User: How does this minibinder sit on its target, a DUF1018 domain-containing protein from unclassified Flavobacteriaceae?

Target: MKVTKQQIKVIFAVLPAAYRSDKELCADLIQQFTKDWDKTSTTDLSFKQANELIERFGGKAQTYDHWGKFDFKQTSHRLVLSLVNQMQWQTYSQKYRGMIADMQRFSEWLKSDKSPVKKPLQKMNSKEVSKIIVALENMVASK

Starting binder: RSRRFRELMREVARLARGPGPGSARQLLQMLEEIIDLADEEDEEDEEEFFEAFMYIMNLAQELEAAAR

Folding the sequences together gives this model.
Amino acid sequence: MKVTKQQIKVIFAVLPAAYRSDKELCADLIQQFTKDWDKTSTTDLSFKQANELIERFGGKAQTYDHWGKFDFKQTSHRLVLSLVNQMQWQTYSQKYRGMIADMQRFSEWLKSDKSPVKKPLQKMNSKEVSKIIVALENMVASK
Amino acid sequence: RSRRFRELMREVARLARGPGPGSARQLLQMLEEIIDLADEEDEEDEEEFFEAFMYIMNLAQELEAAAR
């Protein structure tokens, strides 16, 4: 998972002021957590790395209410995953060294004003999942 | 971990490195095997099966798109 907007807010709330005013000092700190020379922005952090940094500076680790968890045994949920992929909502998986569906982005979409049903996918009945499918199909068709 | 699951994921990796005609269909058929394994294993580690499913489906869809 990638860093959230809320985690970025918490990071800058817990960091000493010097890190907010000195881009090079902040970049040096960030790369210690990303473990990558090229990843020096808070937006380059994973969700886990962002919590590690927050805790390092005495802040409270953040949780994420993930609405995009799916039941791969339900055919309708597999169709949702297929549509997410067709939208090219993808993220890199370190484990597989390849692209996978960006289900965090789907979770955020479900919470947004664009979603016809504002609840976690796993709590939707079949009629509600059908509304999500139609909405995603319309988006795929408009690309 | 199940031998069937490890063997399945080795074949997926092979197909990812050298795809050919019918690889996307083969990957989609492997998704059914993931579902079967998840039922048989009675295992707690649904996260691992979930991640594998996402990877295989994305790979199959990319191969289908590239074939068009």
């Amino acid at each position: 998972m990638k860093v959230t907007k809320q985690q970025i807010k918490v990071i800058f709330a817990v960091l000493p002021a010097a890190y907010r005013s000195d881009k090079e000092l902040c970049a040096d700190l960030i790369q210690q957590f990303t473990k990558d020379w090229d990843k020096t922005s808070t937006t380059d952090l994973s969700f886990k790395q962002a919590n590690e940094l927050i805790e390092r500076f005495g802040g409270k680790a953040q949780t994420y209410d993930h609405w995009g968890k799916f039941d791969f045994k339900q055919t309708s949920h597999r169709l949702v995953l297929s549509l997410v992929n067709q939208m090219q909502w993808q993220t890199y998986s370190q484990k597989y060294r390849g692209m996978i569906a960006d289900m965090q982005r789907f979770s955020e979409w479900l919470k947004s004003d664009k979603s016809p049903v504002k609840k976690p996918l796993q709590k939707m009945n079949s009629k509600e999942v059908s509304k999500i499918i139609v909405a995603l199909e319309n988006m795929v068709a408009s690309k | 971990r199940s031998r069937r699951f490890r063997e399945l994921m080795r074949e997926v990796a092979r197909l990812a490195r050298g795809p050919g005609p019918g690889s996307a269909r083969q990957l989609l058929q492997m998704l059914e095997e993931i579902i079967d394994l998840a039922d048989e294993e009675d295992e707690e580690d649904e996260e691992e099966f979930f991640e594998a499913f996402m990877y295989i489906m994305n790979l199959a869809q990319e191969l289908e798109a590239a074939a068009r």

Model: All structures and outcomes here are computed, so experiments could disagree. The binder's third helix makes most of the contact. Phe53, Met54 and Met57 gather around the target's Leu81, Tyr55 lies against Tyr96 and Ile100, and Asn58 and Gln61 form hydrogen bonds. Glu51 and the second helix's Asp39 pair with target lysines. Residues numbered above 68 are always the target's.

User: Can Met9 to Tyr, Glu32 to Gln and Asp39 to Thr be regarded as beneficial?

Model: No, they are predicted to be detrimental. Tyr9 keeps methionine's contact with Tyr96, but Gln32 loses a faint touch on Arg78, and neutral Thr39 gives up the salt bridge to Lys73. Removing acids near these positive side chains may be the cost.

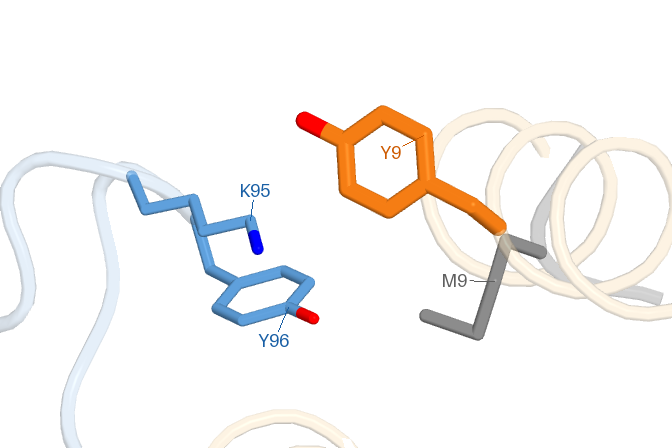
Met9 to Tyr near Lys95 and Tyr96, with old side chains gray, new ones orange and target residues blue. Only one of the repeated predictions is pictured each time, with dashes for its possible hydrogen bonds; only those that persist from model to model count as bonds in the text.

User: Would Glu51 to Asp with Phe53 to Trp bind weaker than the parent sequence, or stronger?

Model: Weaker, the model suggests, with no reliable placement. In the parent, Glu51 pairs with Lys95, and Phe53 nestles among Phe70, Phe72, Arg78 and Leu81. Aspartate may be too short, or tryptophan too bulky.

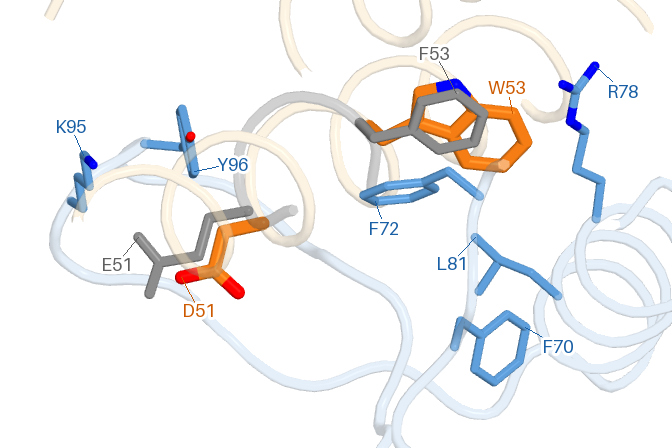
Glu51 to Asp and Phe53 to Trp, with Phe70, Phe72, Leu81 and Lys95.

User: So if I introduce Phe53 to Asp and Met54 to Phe, does binding go down?

Model: Yes, predicted binding drops sharply, and the pose is uncertain. Both original residues meet Phe70 and Leu81. A charge is probably costly on that oily patch, and a rigid ring may not fit where methionine does.

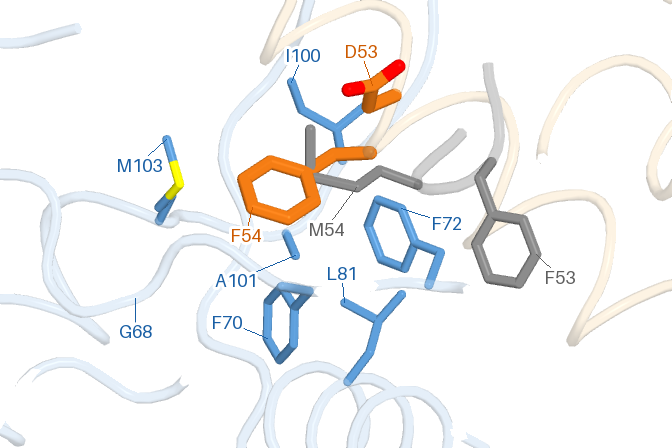
Phe53 to Asp and Met54 to Phe, with Phe70, Phe72, Leu81 and Ile100.

User: Do Ile35 to Leu and Asn58 to Ser benefit engagement?

Model: No, they are expected to harm it. Ile35 normally rests on Phe72 and Arg78, while Asn58 hydrogen-bonds to Gln90 and the Met99 backbone. Without a trustworthy pose, the cause stays unclear.

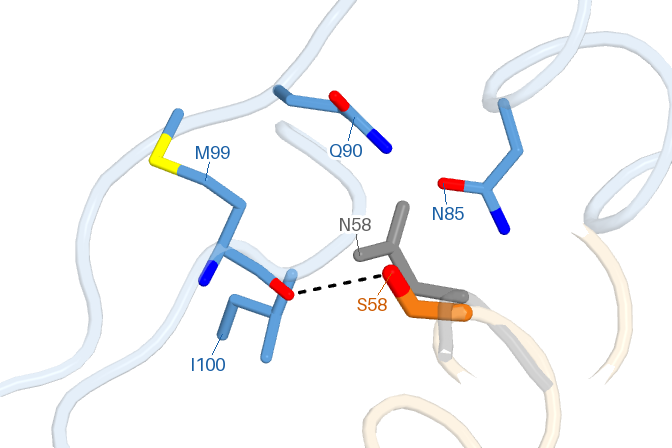
Asn58 to Ser, with Asn85, Gln90, Met99 and Ile100.

User: Is Phe53 to Leu with Gln61 to Ser weaker or stronger?

Model: Probably neither; the predictions are roughly equal, and the parent stays. Leu53 retains only Phe72, and Ser61 loses the hydrogen bonds to Ser82 and Asn85. A new salt bridge from Glu32 to Arg78 may compensate.

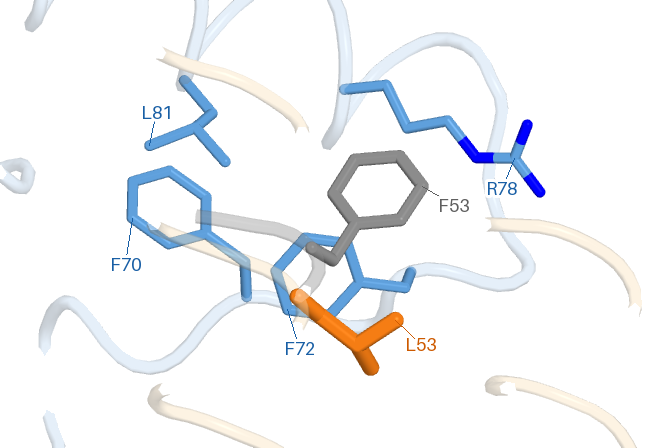
Phe53 to Leu, with Phe70, Phe72, Arg78 and Leu81.

User: If I introduce Ala38 to Leu, Glu51 to Thr and Ala52 to Lys, does binding go down?

Model: Yes, it falls steeply in the model, leaving no dependable pose. The alanines sit against Phe72 and Tyr96 respectively, where larger residues could crowd. Trading an acid for a base near Lys95 may also hurt.

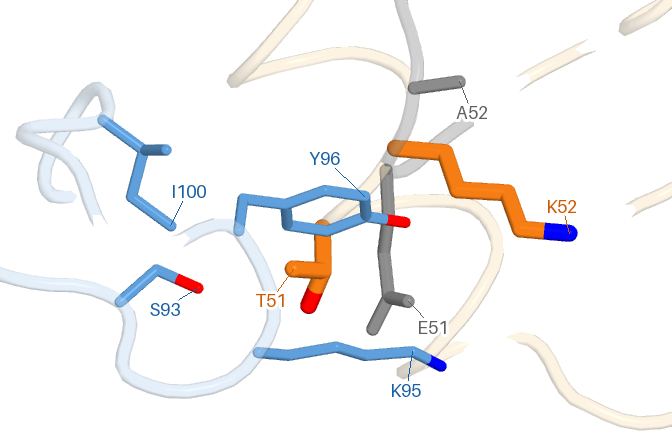
Glu51 to Thr and Ala52 to Lys, with Ser93, Lys95 and Tyr96.

User: Can Ala38 to Asp with Met54 to Leu be considered beneficial?

Model: Yes, it is predicted to be, and this becomes the parent sequence. Asp38 loses alanine's contact with Phe72. Leu54 lets go of Phe70 but keeps Leu81, Ile100 and Met103, while Glu32 pairs with Arg78. Less flexible leucine may suit this hydrophobic pocket, though either edit could be responsible.

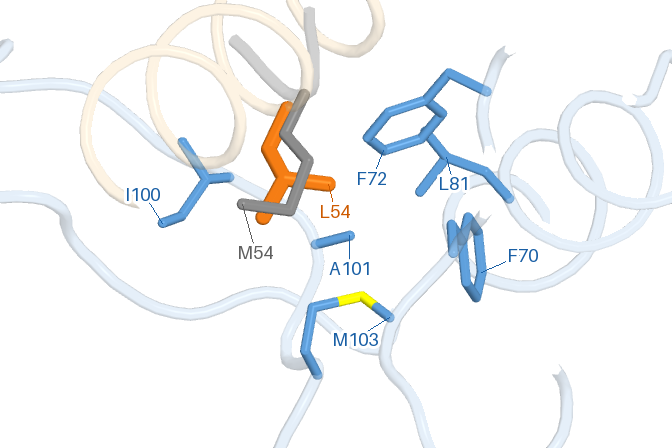
Met54 to Leu, with Phe70, Leu81, Ile100 and Met103.

User: Would Glu32 to Gln with Ala52 to Phe bind weaker or stronger?

Model: Weaker, by the prediction. The salt bridge to Arg78 becomes a neutral hydrogen bond. Phe52 presses on Tyr96, which alanine only grazes, but Met9 loses that tyrosine and Met57 loses Ser82, hinting that the ring displaces other contacts.

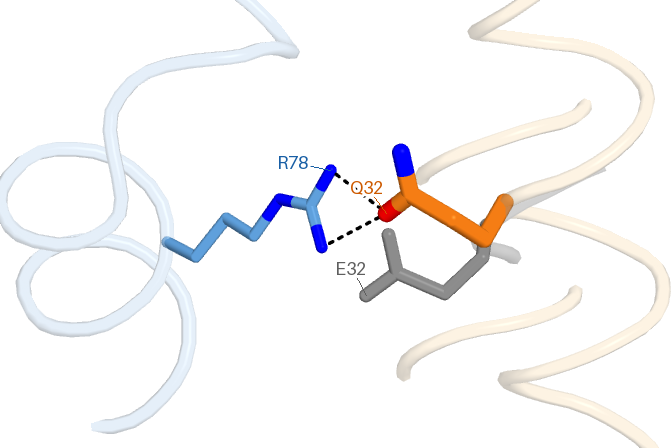
Glu32 to Gln beside Arg78.

User: So with Asn58 to Ala and Glu62 to Tyr, does binding go down?

Model: No, predicted binding goes up, and both edits carry forward. Ala58 gives up the hydrogen bonds to Gln90 and Met99, and Tyr62 makes no lasting contact where glutamate brushes those residues. The contacts don't explain the gain, though alanine may stabilize the helix.

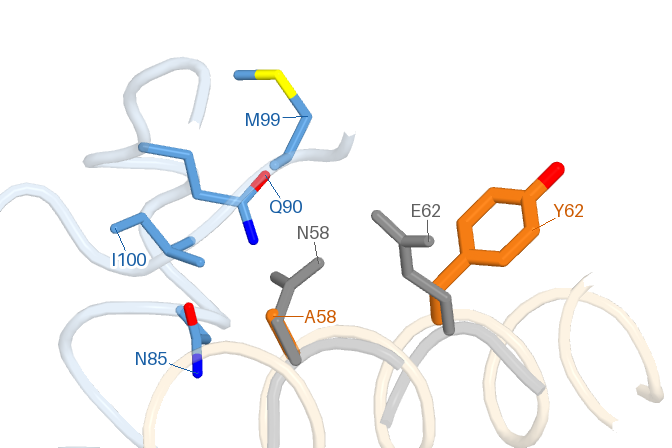
Asn58 to Ala and Glu62 to Tyr, with Asn85, Gln90, Met99 and Ile100.

User: Are Glu32 to Gln and Ala52 to Val beneficial?

Model: No, they are modelled as highly detrimental, with no settled pose. The parent residues only skim Arg78 and Tyr96 respectively. Valine suits helices poorly and may crowd the tyrosine, but the lost charge could contribute.

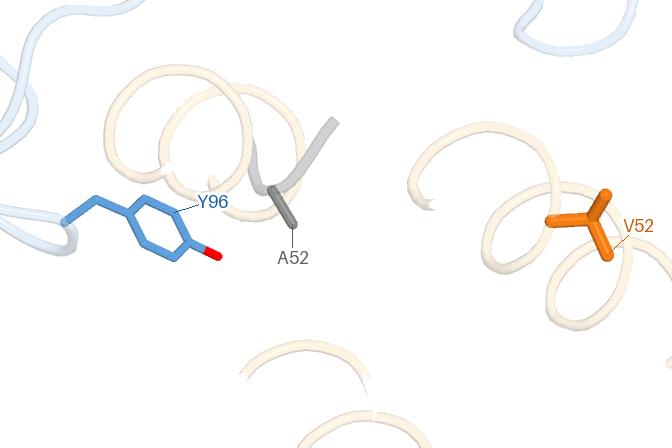
Ala52 to Val beside Tyr96, overlaid on the parent's pose.

User: Would Asp38 to Ser, Ala52 to Leu and Leu54 to Ala bind weaker or stronger?

Model: Much weaker, the model indicates, and it cannot place the binder reliably. Asp38 and Ala52 have only light contacts, whereas Leu54 fills the space among Leu81, Ile100 and Met103. Alanine would plausibly leave a cavity there, while Leu52 adds bulk beside Tyr96.

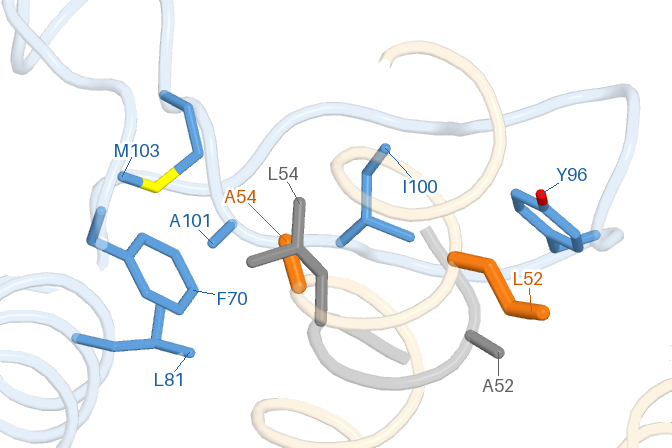
Ala52 to Leu and Leu54 to Ala, with Leu81, Tyr96, Ile100 and Met103.

User: If I introduce Glu48 to Asp and Phe49 to Ala, does binding drop?

Model: Yes, a large drop is predicted. Yet Asp48 keeps the salt bridge to Lys95, and position 49 grazes Phe72 either way. These contacts offer no explanation; perhaps Phe49 supports the binder's own fold.

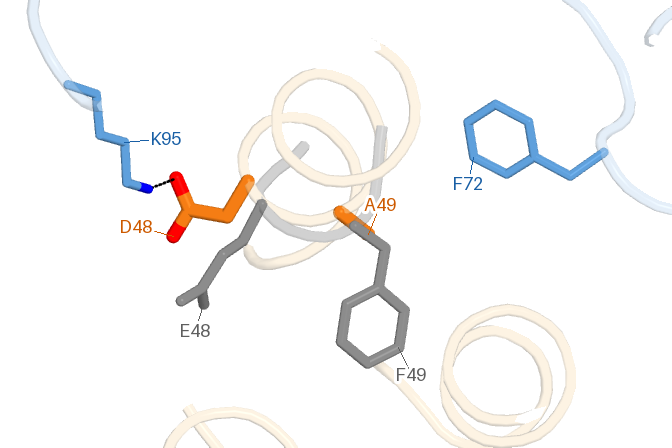
Glu48 to Asp and Phe49 to Ala, with Phe72 and Lys95.

User: Can Phe50 to Met with Tyr55 to Ser be regarded as beneficial?

Model: No, it is computed to be very harmful, and the pose is unresolved. Phe50 originally meets Phe70, Phe72 and Met103, and Tyr55 covers Tyr96 and Ile100. Methionine remains hydrophobic, so small, polar serine seems the likelier problem.

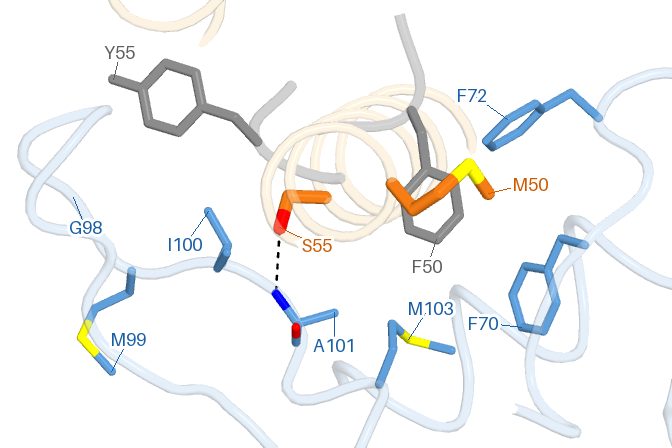
Phe50 to Met and Tyr55 to Ser, with Phe70, Phe72, Ile100 and Met103.

User: Is Tyr55 to Glu with Ala58 to Glu weaker or stronger?

Model: Far weaker in the prediction, with no convincing placement. The ring against Tyr96 and Ile100 is gone, and both new charges would lie near Ile100, where shedding water is probably expensive.

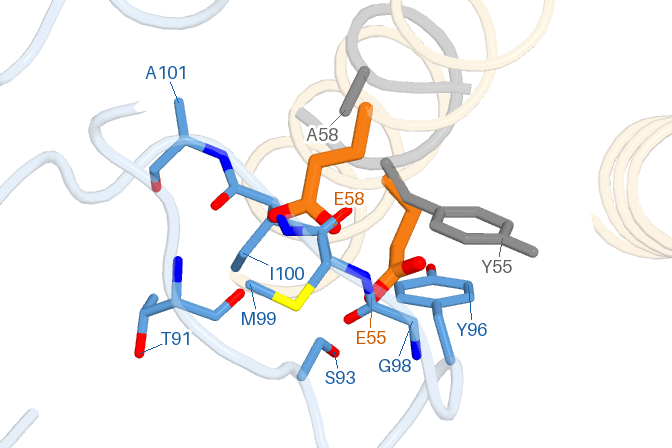
Tyr55 to Glu and Ala58 to Glu, overlaid on the parent's pose, with Tyr96, Met99 and Ile100.

User: So if I introduce Glu51 to Phe, Phe53 to Glu and Met57 to Asn, does binding go down?

Model: Yes, it is expected to fall heavily, and the pose is in doubt. Phenylalanine cannot make Glu51's hydrogen bond to Ser93, while the other edits replace hydrophobic contacts on Leu81 with polar groups, a likely mismatch.

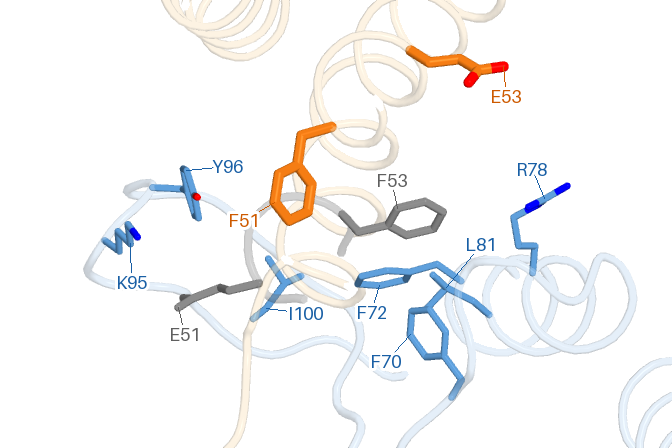
Glu51 to Phe and Phe53 to Glu, overlaid on the parent's pose, with Phe72, Leu81, Lys95 and Tyr96.

User: Do Arg1 to Met, Phe50 to Asn and Met57 to Phe benefit engagement?

Model: Yes, they are predicted to, giving a new parent sequence. Position 1 stays off the target, and Asn50 trades phenylalanine's packing for a light touch on Phe72. Phe57 keeps Leu81 and Ser82 and adds Arg78. Its broad ring may cover that target helix better, though no variant tests it alone.

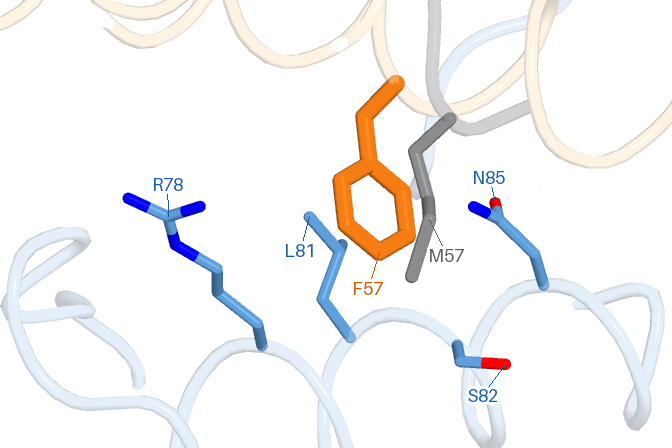
Met57 to Phe, with Arg78, Leu81, Ser82 and Asn85.

User: Would Ala16 to His with Leu31 to Ala bind weaker or stronger?

Model: Probably neither; modelled binding holds steady, so the parent stays. Neither original residue has a stable target contact. His16 just brushes Arg97, Ala31 stays clear, and Tyr55 slips off Ile100.

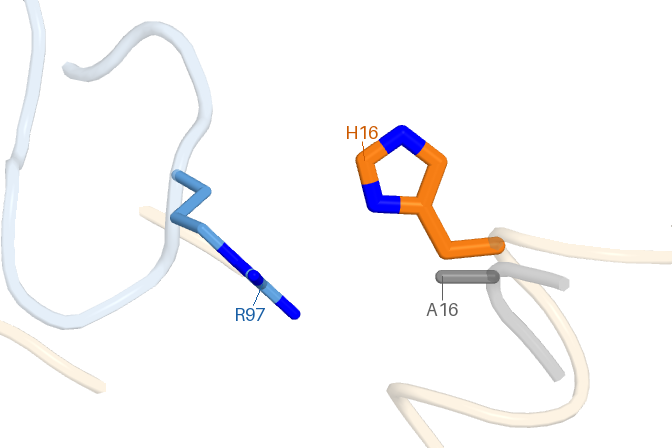
Ala16 to His beside Arg97.

User: Which design comes out best?

Model: The one combining Arg1 to Met, Ala38 to Asp, Phe50 to Asn, Met54 to Leu, Met57 to Phe, Asn58 to Ala and Glu62 to Tyr. It is predicted to bind far better than the start, with a confidently modelled interface.

Final binder: MSRRFRELMREVARLARGPGPGSARQLLQMLEEIIDLDDEEDEEDEEEFNEAFLYIFALAQYLEAAAR

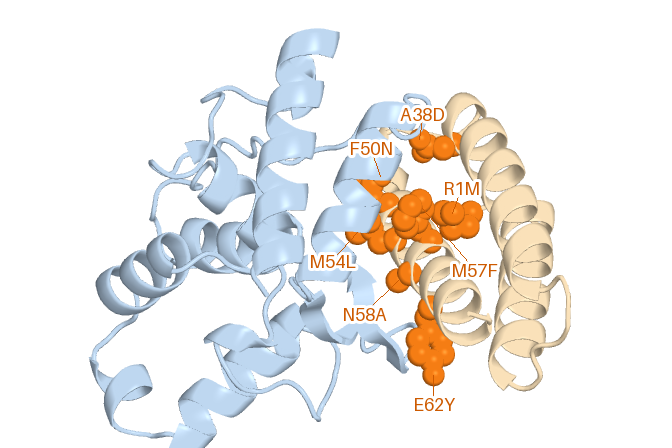
The whole final complex, with the target pale blue, the binder pale orange and changed side chains as orange spheres.

User: What does this target want from a binder?

Model: The predictions favor a hydrophobic helix face, with Phe53, Leu54 and Phe57 around the target's Leu81, and Tyr55 against Tyr96 and Ile100. Around it, Glu32, Asp39 and Glu48 pair with Arg78, Lys73 and Lys95, and Glu51 hydrogen-bonds to Ser93. The ring at 50 and the hydrogen bonds from 58 appear dispensable, and Leu53 with Ser61 is tolerated.

Since edits come in groups, the cautions are inferences. The predictions argue against charges at 53 or 55, shrinking 54 or 55, enlarging Ala52, neutralizing Glu32, replacing Glu51, and combining Asp48 with Ala49.